# Shaping a helical minibinder against an SRPBCC family protein

The target is an SRPBCC family protein.

Target sequence: MPSIRTSIRIPAPPARVWQELADISTHVEWMADAVAIRFTTDQQEGVGTTFECDTKVGPLRLVDVMEVTSWEDERRMGVRHVGLVTGTGEFTLTPAGADGGLTDLTWTESLVFPWYLGGPLGARVATPVLRRIWEGNLRRFARRI

Starting minibinder: SMTPAEKLAQEIRKQERLRKQMEAAAAELGASGDDDDRAIAALINAMLVPARGNIRMLRKMQQ

All structures here are computed, and every change in binding is a prediction rather than a measurement.

## The Val129 helix and the Pro59 loop

Round 1 makes the edit A39D in the binder's second helix, and it scores far below the starting design, our initial reference. Ala39 only grazes the target's Val129, and with aspartate there the binder cannot be placed reliably. A carboxylate beside a hydrophobic side chain may lose water without adequate compensation.

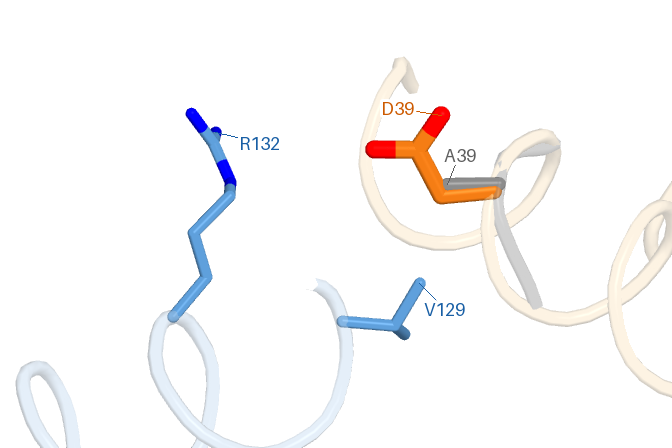
A39D overlaid on the reference pose, with the old side chain in gray, the new one in orange, and target Val129 and Arg132 in blue. Here and below, any dashes link polar atoms that lie close in one sampled model; only those that persist from model to model count as bonds in the text.

In round 2, A25M in the first helix is predicted to weaken binding greatly. Ala25 rests its methyl group against Pro59 in a target loop, whereas the methionine variant has no dependable binding mode. The helix probably lies too close to this loop to accept a long side chain comfortably.

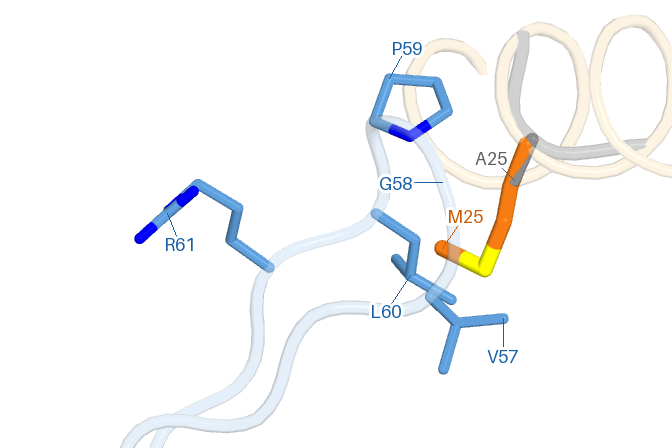
A25M overlaid on the reference pose, beside target residues Val57 to Arg61.

Round 3 moves one turn along with E28L, giving a much poorer predicted binder. Glu28 also lies against the target's Pro59. Leucine might seem a natural partner for a proline ring, but the modelled complex becomes uncertain, leaving no new contacts to explain the loss.

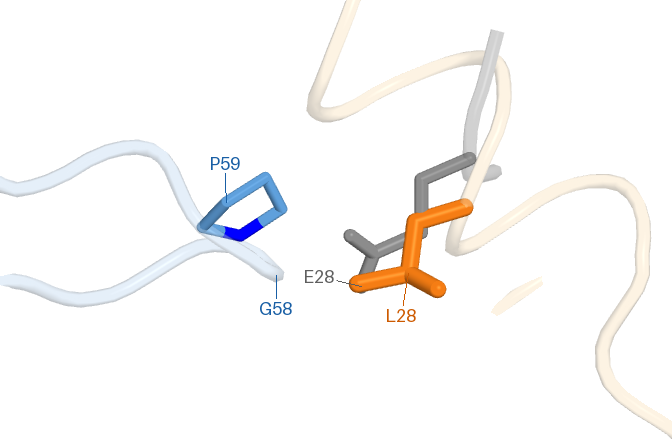
E28L next to Gly58 and Pro59 of the target.

## Around Phe113, Leu60 and Tyr116

M47L, in the second helix, scores far above the reference in round 4. Met47 sits against the target's Phe113 and Leu117; leucine keeps both and also reaches Gly122. Its branched, less flexible side chain plausibly fits this hydrophobic patch more snugly, particularly where glycine leaves the target backbone accessible. The gain comes even though binder Gln21 loses its hydrogen bond to the backbone of target Arg61, and binder Pro50 parts from target Tyr116. This variant becomes the reference.

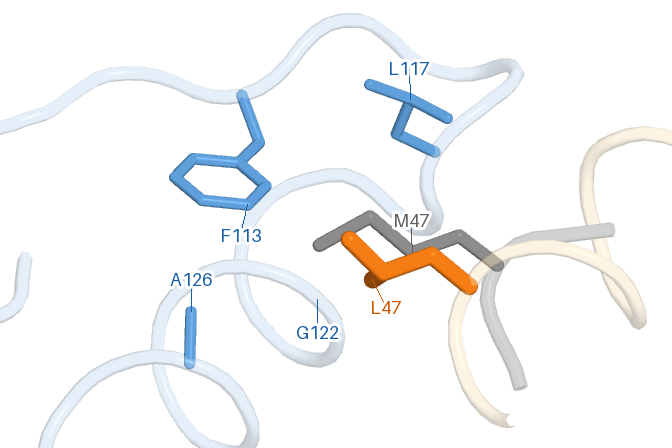
M47L among target Phe113, Leu117, Gly122 and Ala126.

Round 5 tries Q21F in the first helix, which is computed to be strongly unfavorable. Gln21 lies against the target's Leu60, but phenylalanine does not inherit that contact. The binder adopts a different pose, in which the ring merely brushes target Tyr116. This suggests that an aromatic ring cannot be accommodated where the slimmer glutamine sits.

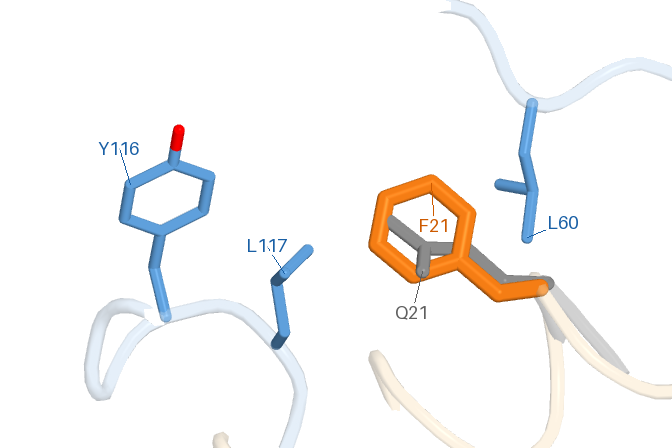
Q21F with the old binder overlaid on the new pose, showing target Leu60, Tyr116 and Leu117.

Round 6 edits both helices with A25L/I40Y, and predicted binding falls sharply. Leu25 adds the target's Leu60 to its Pro59 contact, while Tyr40 keeps target Ile133 and extends to Asp33 and Val57. But the pose shifts: binder Gln15, Gln21 and Ala24 leave target Tyr116, Leu60 and Pro59, respectively. Binder Glu11 and Gln15 now meet target Trp115, and binder Asp36 gains a salt bridge to target Arg140. The added bulk seems to displace the binder at a cost these contacts do not repay, though neither edit can be blamed alone.

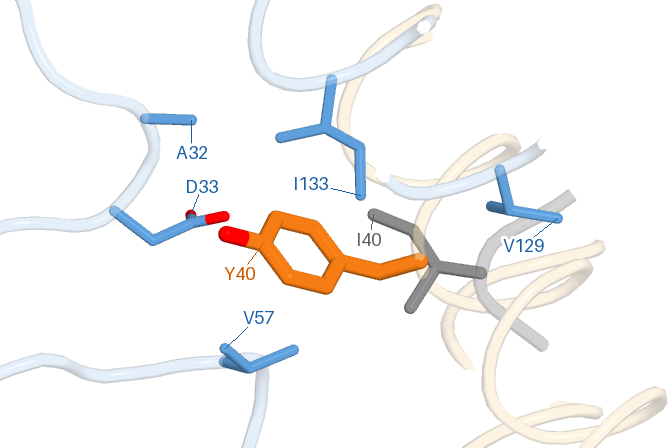
I40Y with target Asp33, Val57, Val129 and Ile133.

With A51L in the second helix, round 7 yields a better predicted binder. Ala51 makes a backbone-to-backbone hydrogen bond with the target's Tyr116. Leucine preserves it and adds side-chain packing against the same tyrosine, which likely accounts for the gain. Elsewhere, binder Met22 picks up target Leu60, while binder Leu18 loses Tyr116. The reference now carries M47L/A51L.

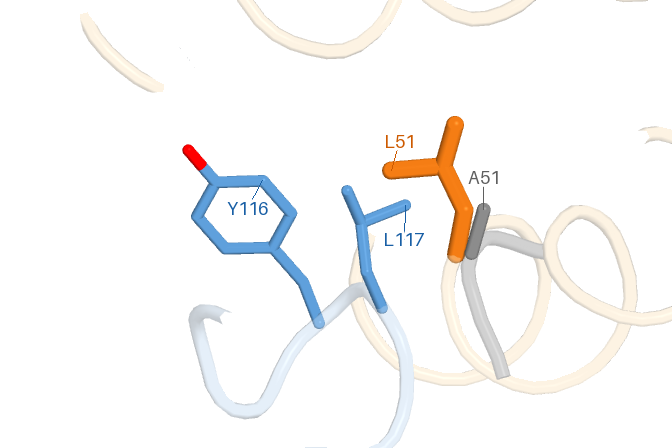
A51L beside the target's Tyr116 and Leu117.

## From Pro59 across to Arg132

Round 8 combines E28R/A39Q and scores far below the reference. Glu28 had been touching the target's Pro59, and Ala39 skimming its Val129 and Arg132; the variant has no trustworthy pose. The pair reverses a charge on one helix and adds a longer polar group on the other, and either could be responsible.

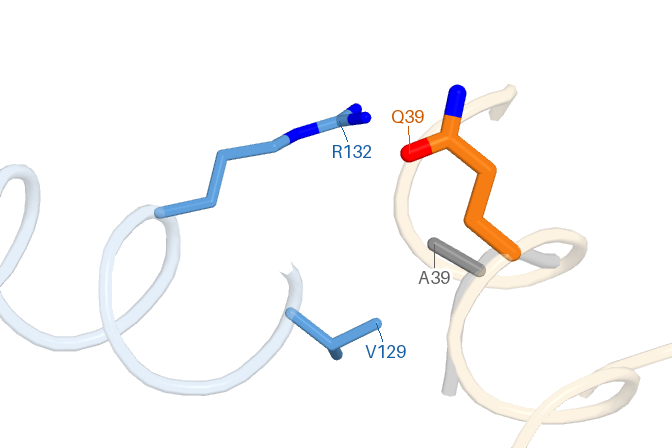
A39Q overlaid on the reference pose, near target Val129 and Arg132.

The first-helix edit M22V, in round 9, is predicted to weaken binding severely. Met22 spans the target's Leu60 and Leu117, linking two sides of the site, and with valine no convincing complex emerges. Valine is probably too short to bridge them, and its beta-branching also suits a helix less well.

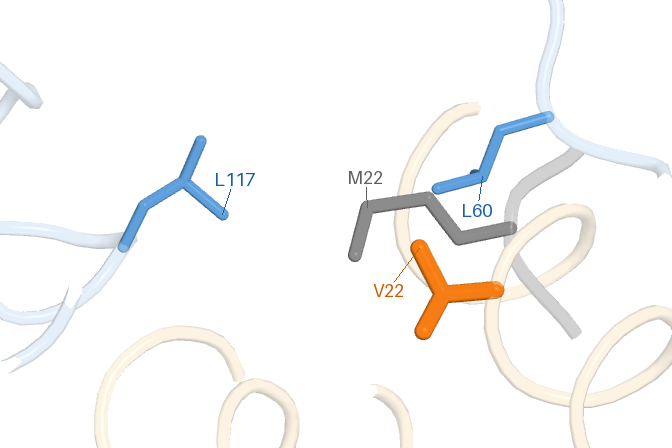
M22V with target Leu60 and Leu117.

In round 10, A25L/A46V is computed to be highly unfavorable. Leu25 again reaches the target's Leu60 as well as Pro59. On the second helix, Ala46 had a marginal contact with target Val125, while valine finds no consistent partner. Binder Ile40 gains target Val129, but binder Met22 loses Leu60, and binder Leu47 loses both Phe113 and Leu117. Disturbing that central packing is a likely cause, although the two edits are not separated here.

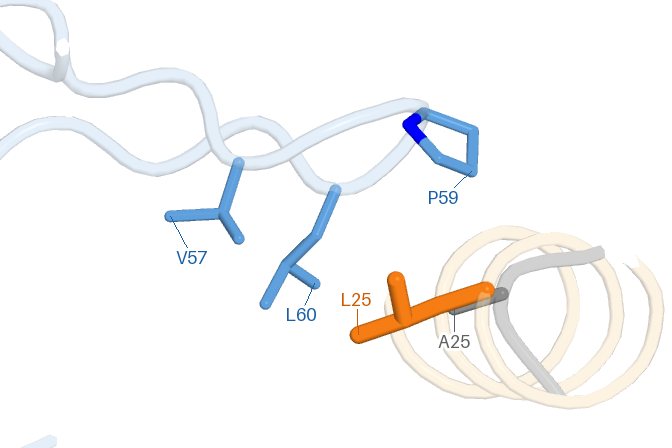
A25L with the old binder overlaid on the new pose, near target Val57, Pro59 and Leu60.

Round 11 tests A39L, which scores level with the reference, so alanine stays. In place of alanine's faint contacts with target Val129 and Arg132, leucine lies properly against Arg132. There is evidently room for a larger residue, which suggests that aspartate's trouble in round 1 lies in its charge or polarity rather than its size.

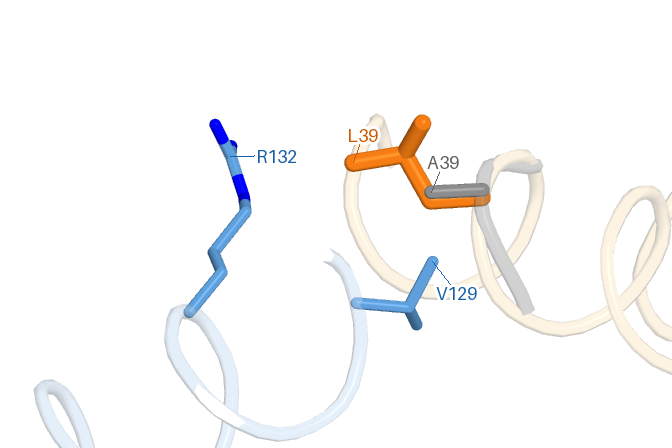
A39L alongside target Val129 and Arg132.

A25Y makes a far poorer predicted binder in round 12. Alanine's close fit against the target's Pro59 gives way to a complex with no well-defined arrangement. Methionine and tyrosine have now each been costly alone, and leucine twice in pairs, all consistent with a position that needs a small side chain.

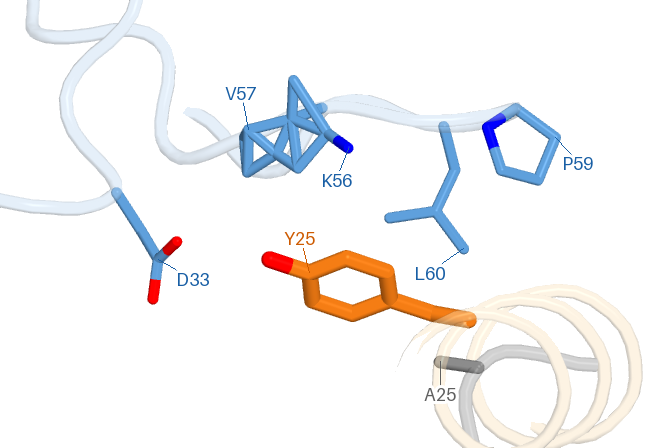
A25Y with target Asp33, Lys56, Val57, Pro59 and Leu60.

Round 13 introduces D35E near the start of the second helix, and predicted binding is essentially unchanged. Asp35 scarcely reaches the target's Arg132, while glutamate, one methylene longer, forms a salt bridge with it. Exposed ion pairs often contribute little because water competes for both charges, and binder Asp36 already pairs with this arginine. The edit is not kept.

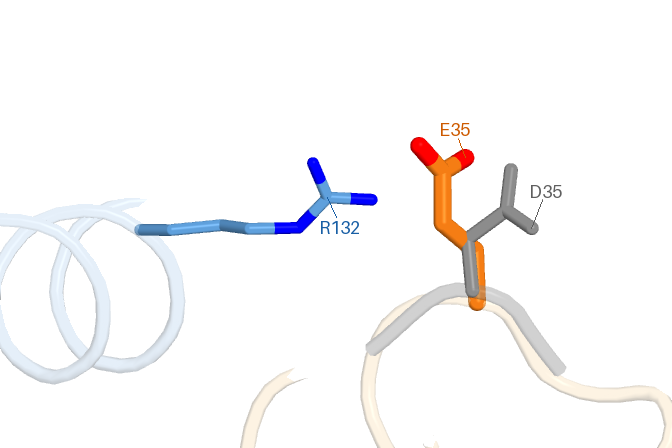
D35E and the target's Arg132.

## Around the Trp115 to Gly118 loop

R56K, toward the other end of that helix, is computed to be neutral in round 14. Neither arginine nor lysine holds a persistent contact with the target, and the positive charge is conserved, so the interface presumably feels little difference. The reference keeps Arg56.

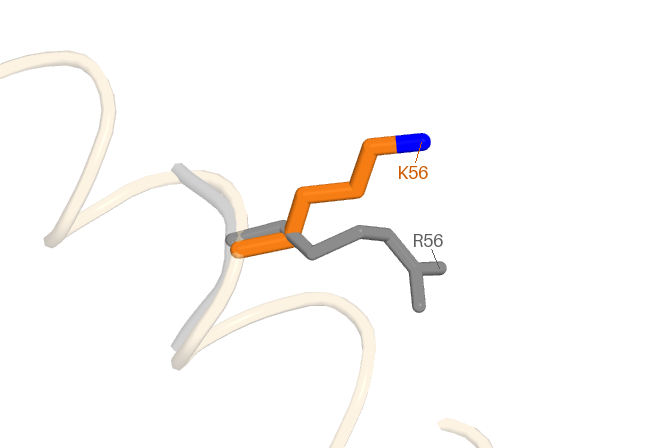
R56K on the binder, with no target residue near enough to be drawn.

Round 15 brings L47P/P50S, which scores far below the reference. Leu47 had been nestled against the target's Phe113, Leu117 and Gly122, and Pro50 in this reference against Tyr116, Leu117 and Gly118. The variant cannot be positioned with any certainty. Proline at 47 is the natural suspect, since it removes the leucine and a helical backbone hydrogen bond, but the serine may contribute too.

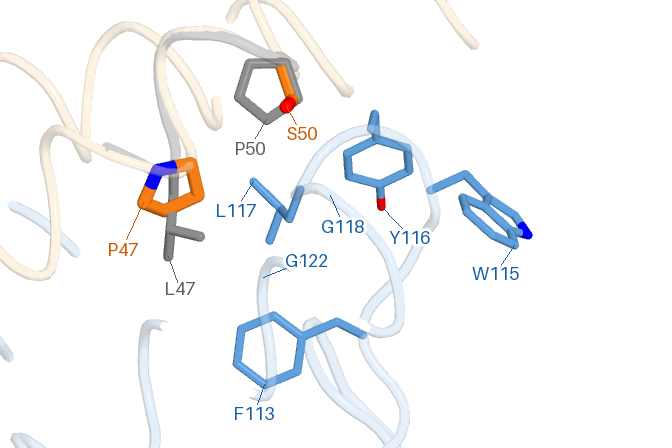
L47P/P50S overlaid on the reference pose, with target Phe113, Trp115 to Gly118, and Gly122.

In round 16, P50F/N54S is predicted to strengthen binding. Phe50 keeps proline's contacts with target Leu117 and Gly118, giving up Tyr116 and reaching Leu121. Ser54 touches both Trp115 and Tyr116 of the target, where Asn54 touched only the tyrosine. Binder Leu18 regains Tyr116, while binder Leu47 loses Leu117. The ring may cover more hydrophobic surface, removing proline may steady the helix, and serine may allow a closer approach, but the credit belongs to the pair. Both edits join the reference.

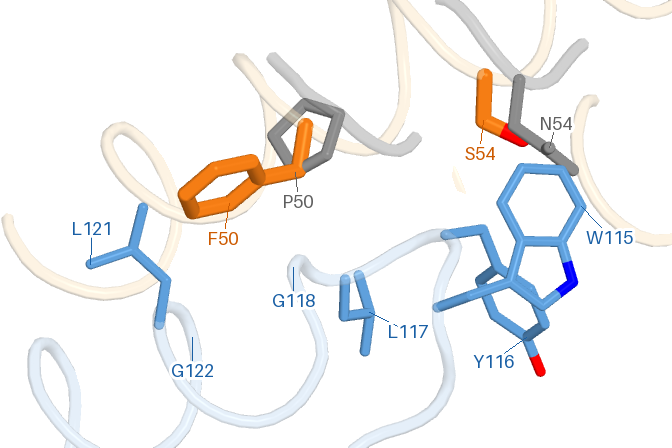
P50F/N54S beside target Trp115 to Gly118, Leu121 and Gly122.

## The Gly58 and Pro59 edge

Round 17 places A24V/E28M in the first helix and scores about the same as the reference, which is retained. Val24 meets the target's Pro59 as alanine did, while Met28 contacts Gly58 instead of Pro59. Glutamate is therefore not indispensable at 28, at least alongside Val24, and the contacts do not reveal why leucine fares so much worse there.

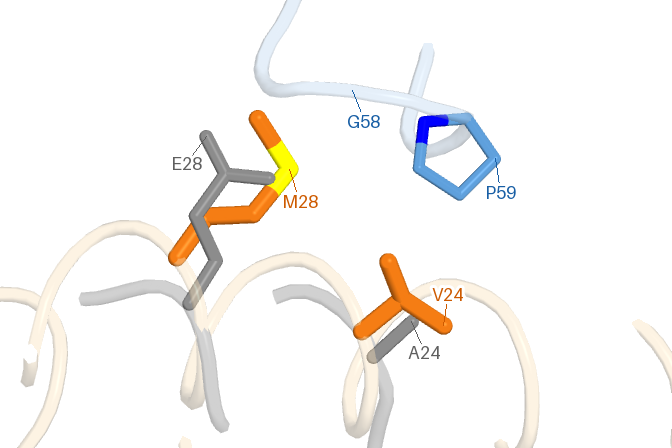
A24V/E28M next to target Gly58 and Pro59.

## The interface as a whole

The best design of the series carries M47L/P50F/A51L/N54S and is a far better predicted binder than the start.

Its sequence: SMTPAEKLAQEIRKQERLRKQMEAAAAELGASGDDDDRAIAALINALLVFLRGSIRMLRKMQQ

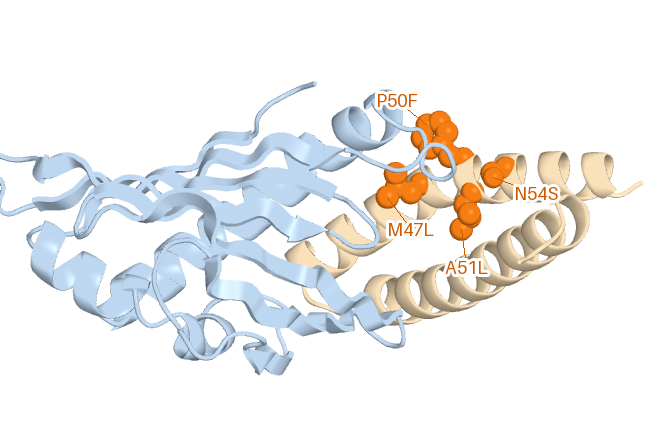
The whole final complex, with the target in pale blue, the binder in pale orange, and side chains that differ from the start as orange spheres.

The predictions favor a largely hydrophobic second-helix face laid along the target from Phe113 to Ile133. Leucine at binder position 47, against Phe113 and Gly122, has the strongest support from a single edit. Leucine at 51 follows, adding packing to a backbone hydrogen bond with Tyr116. Phenylalanine at 50 and serine at 54 are favored together. Binder Leu43 and Ile40 cover the target helix running from Val125 to Ile133, binder Asp36 pairs with Arg132, and binder Met57 and Leu58 meet Trp115, though none of these is tested individually.

On the binder's first helix, the predictions favor a long, flexible methionine at 22 reaching target Leu117, glutamine rather than phenylalanine at 21 beside Leu60, and a small alanine at 25 against Pro59.

They argue against bulk at 25, valine at 22, leucine at 28, aspartate at 39 and, probably, proline at 47. Extra contacts with the target's Arg132 bring no clear predicted benefit. In these models, a larger side chain helps where it extends the packing around the target's Tyr116 loop while leaving both binder helices seated.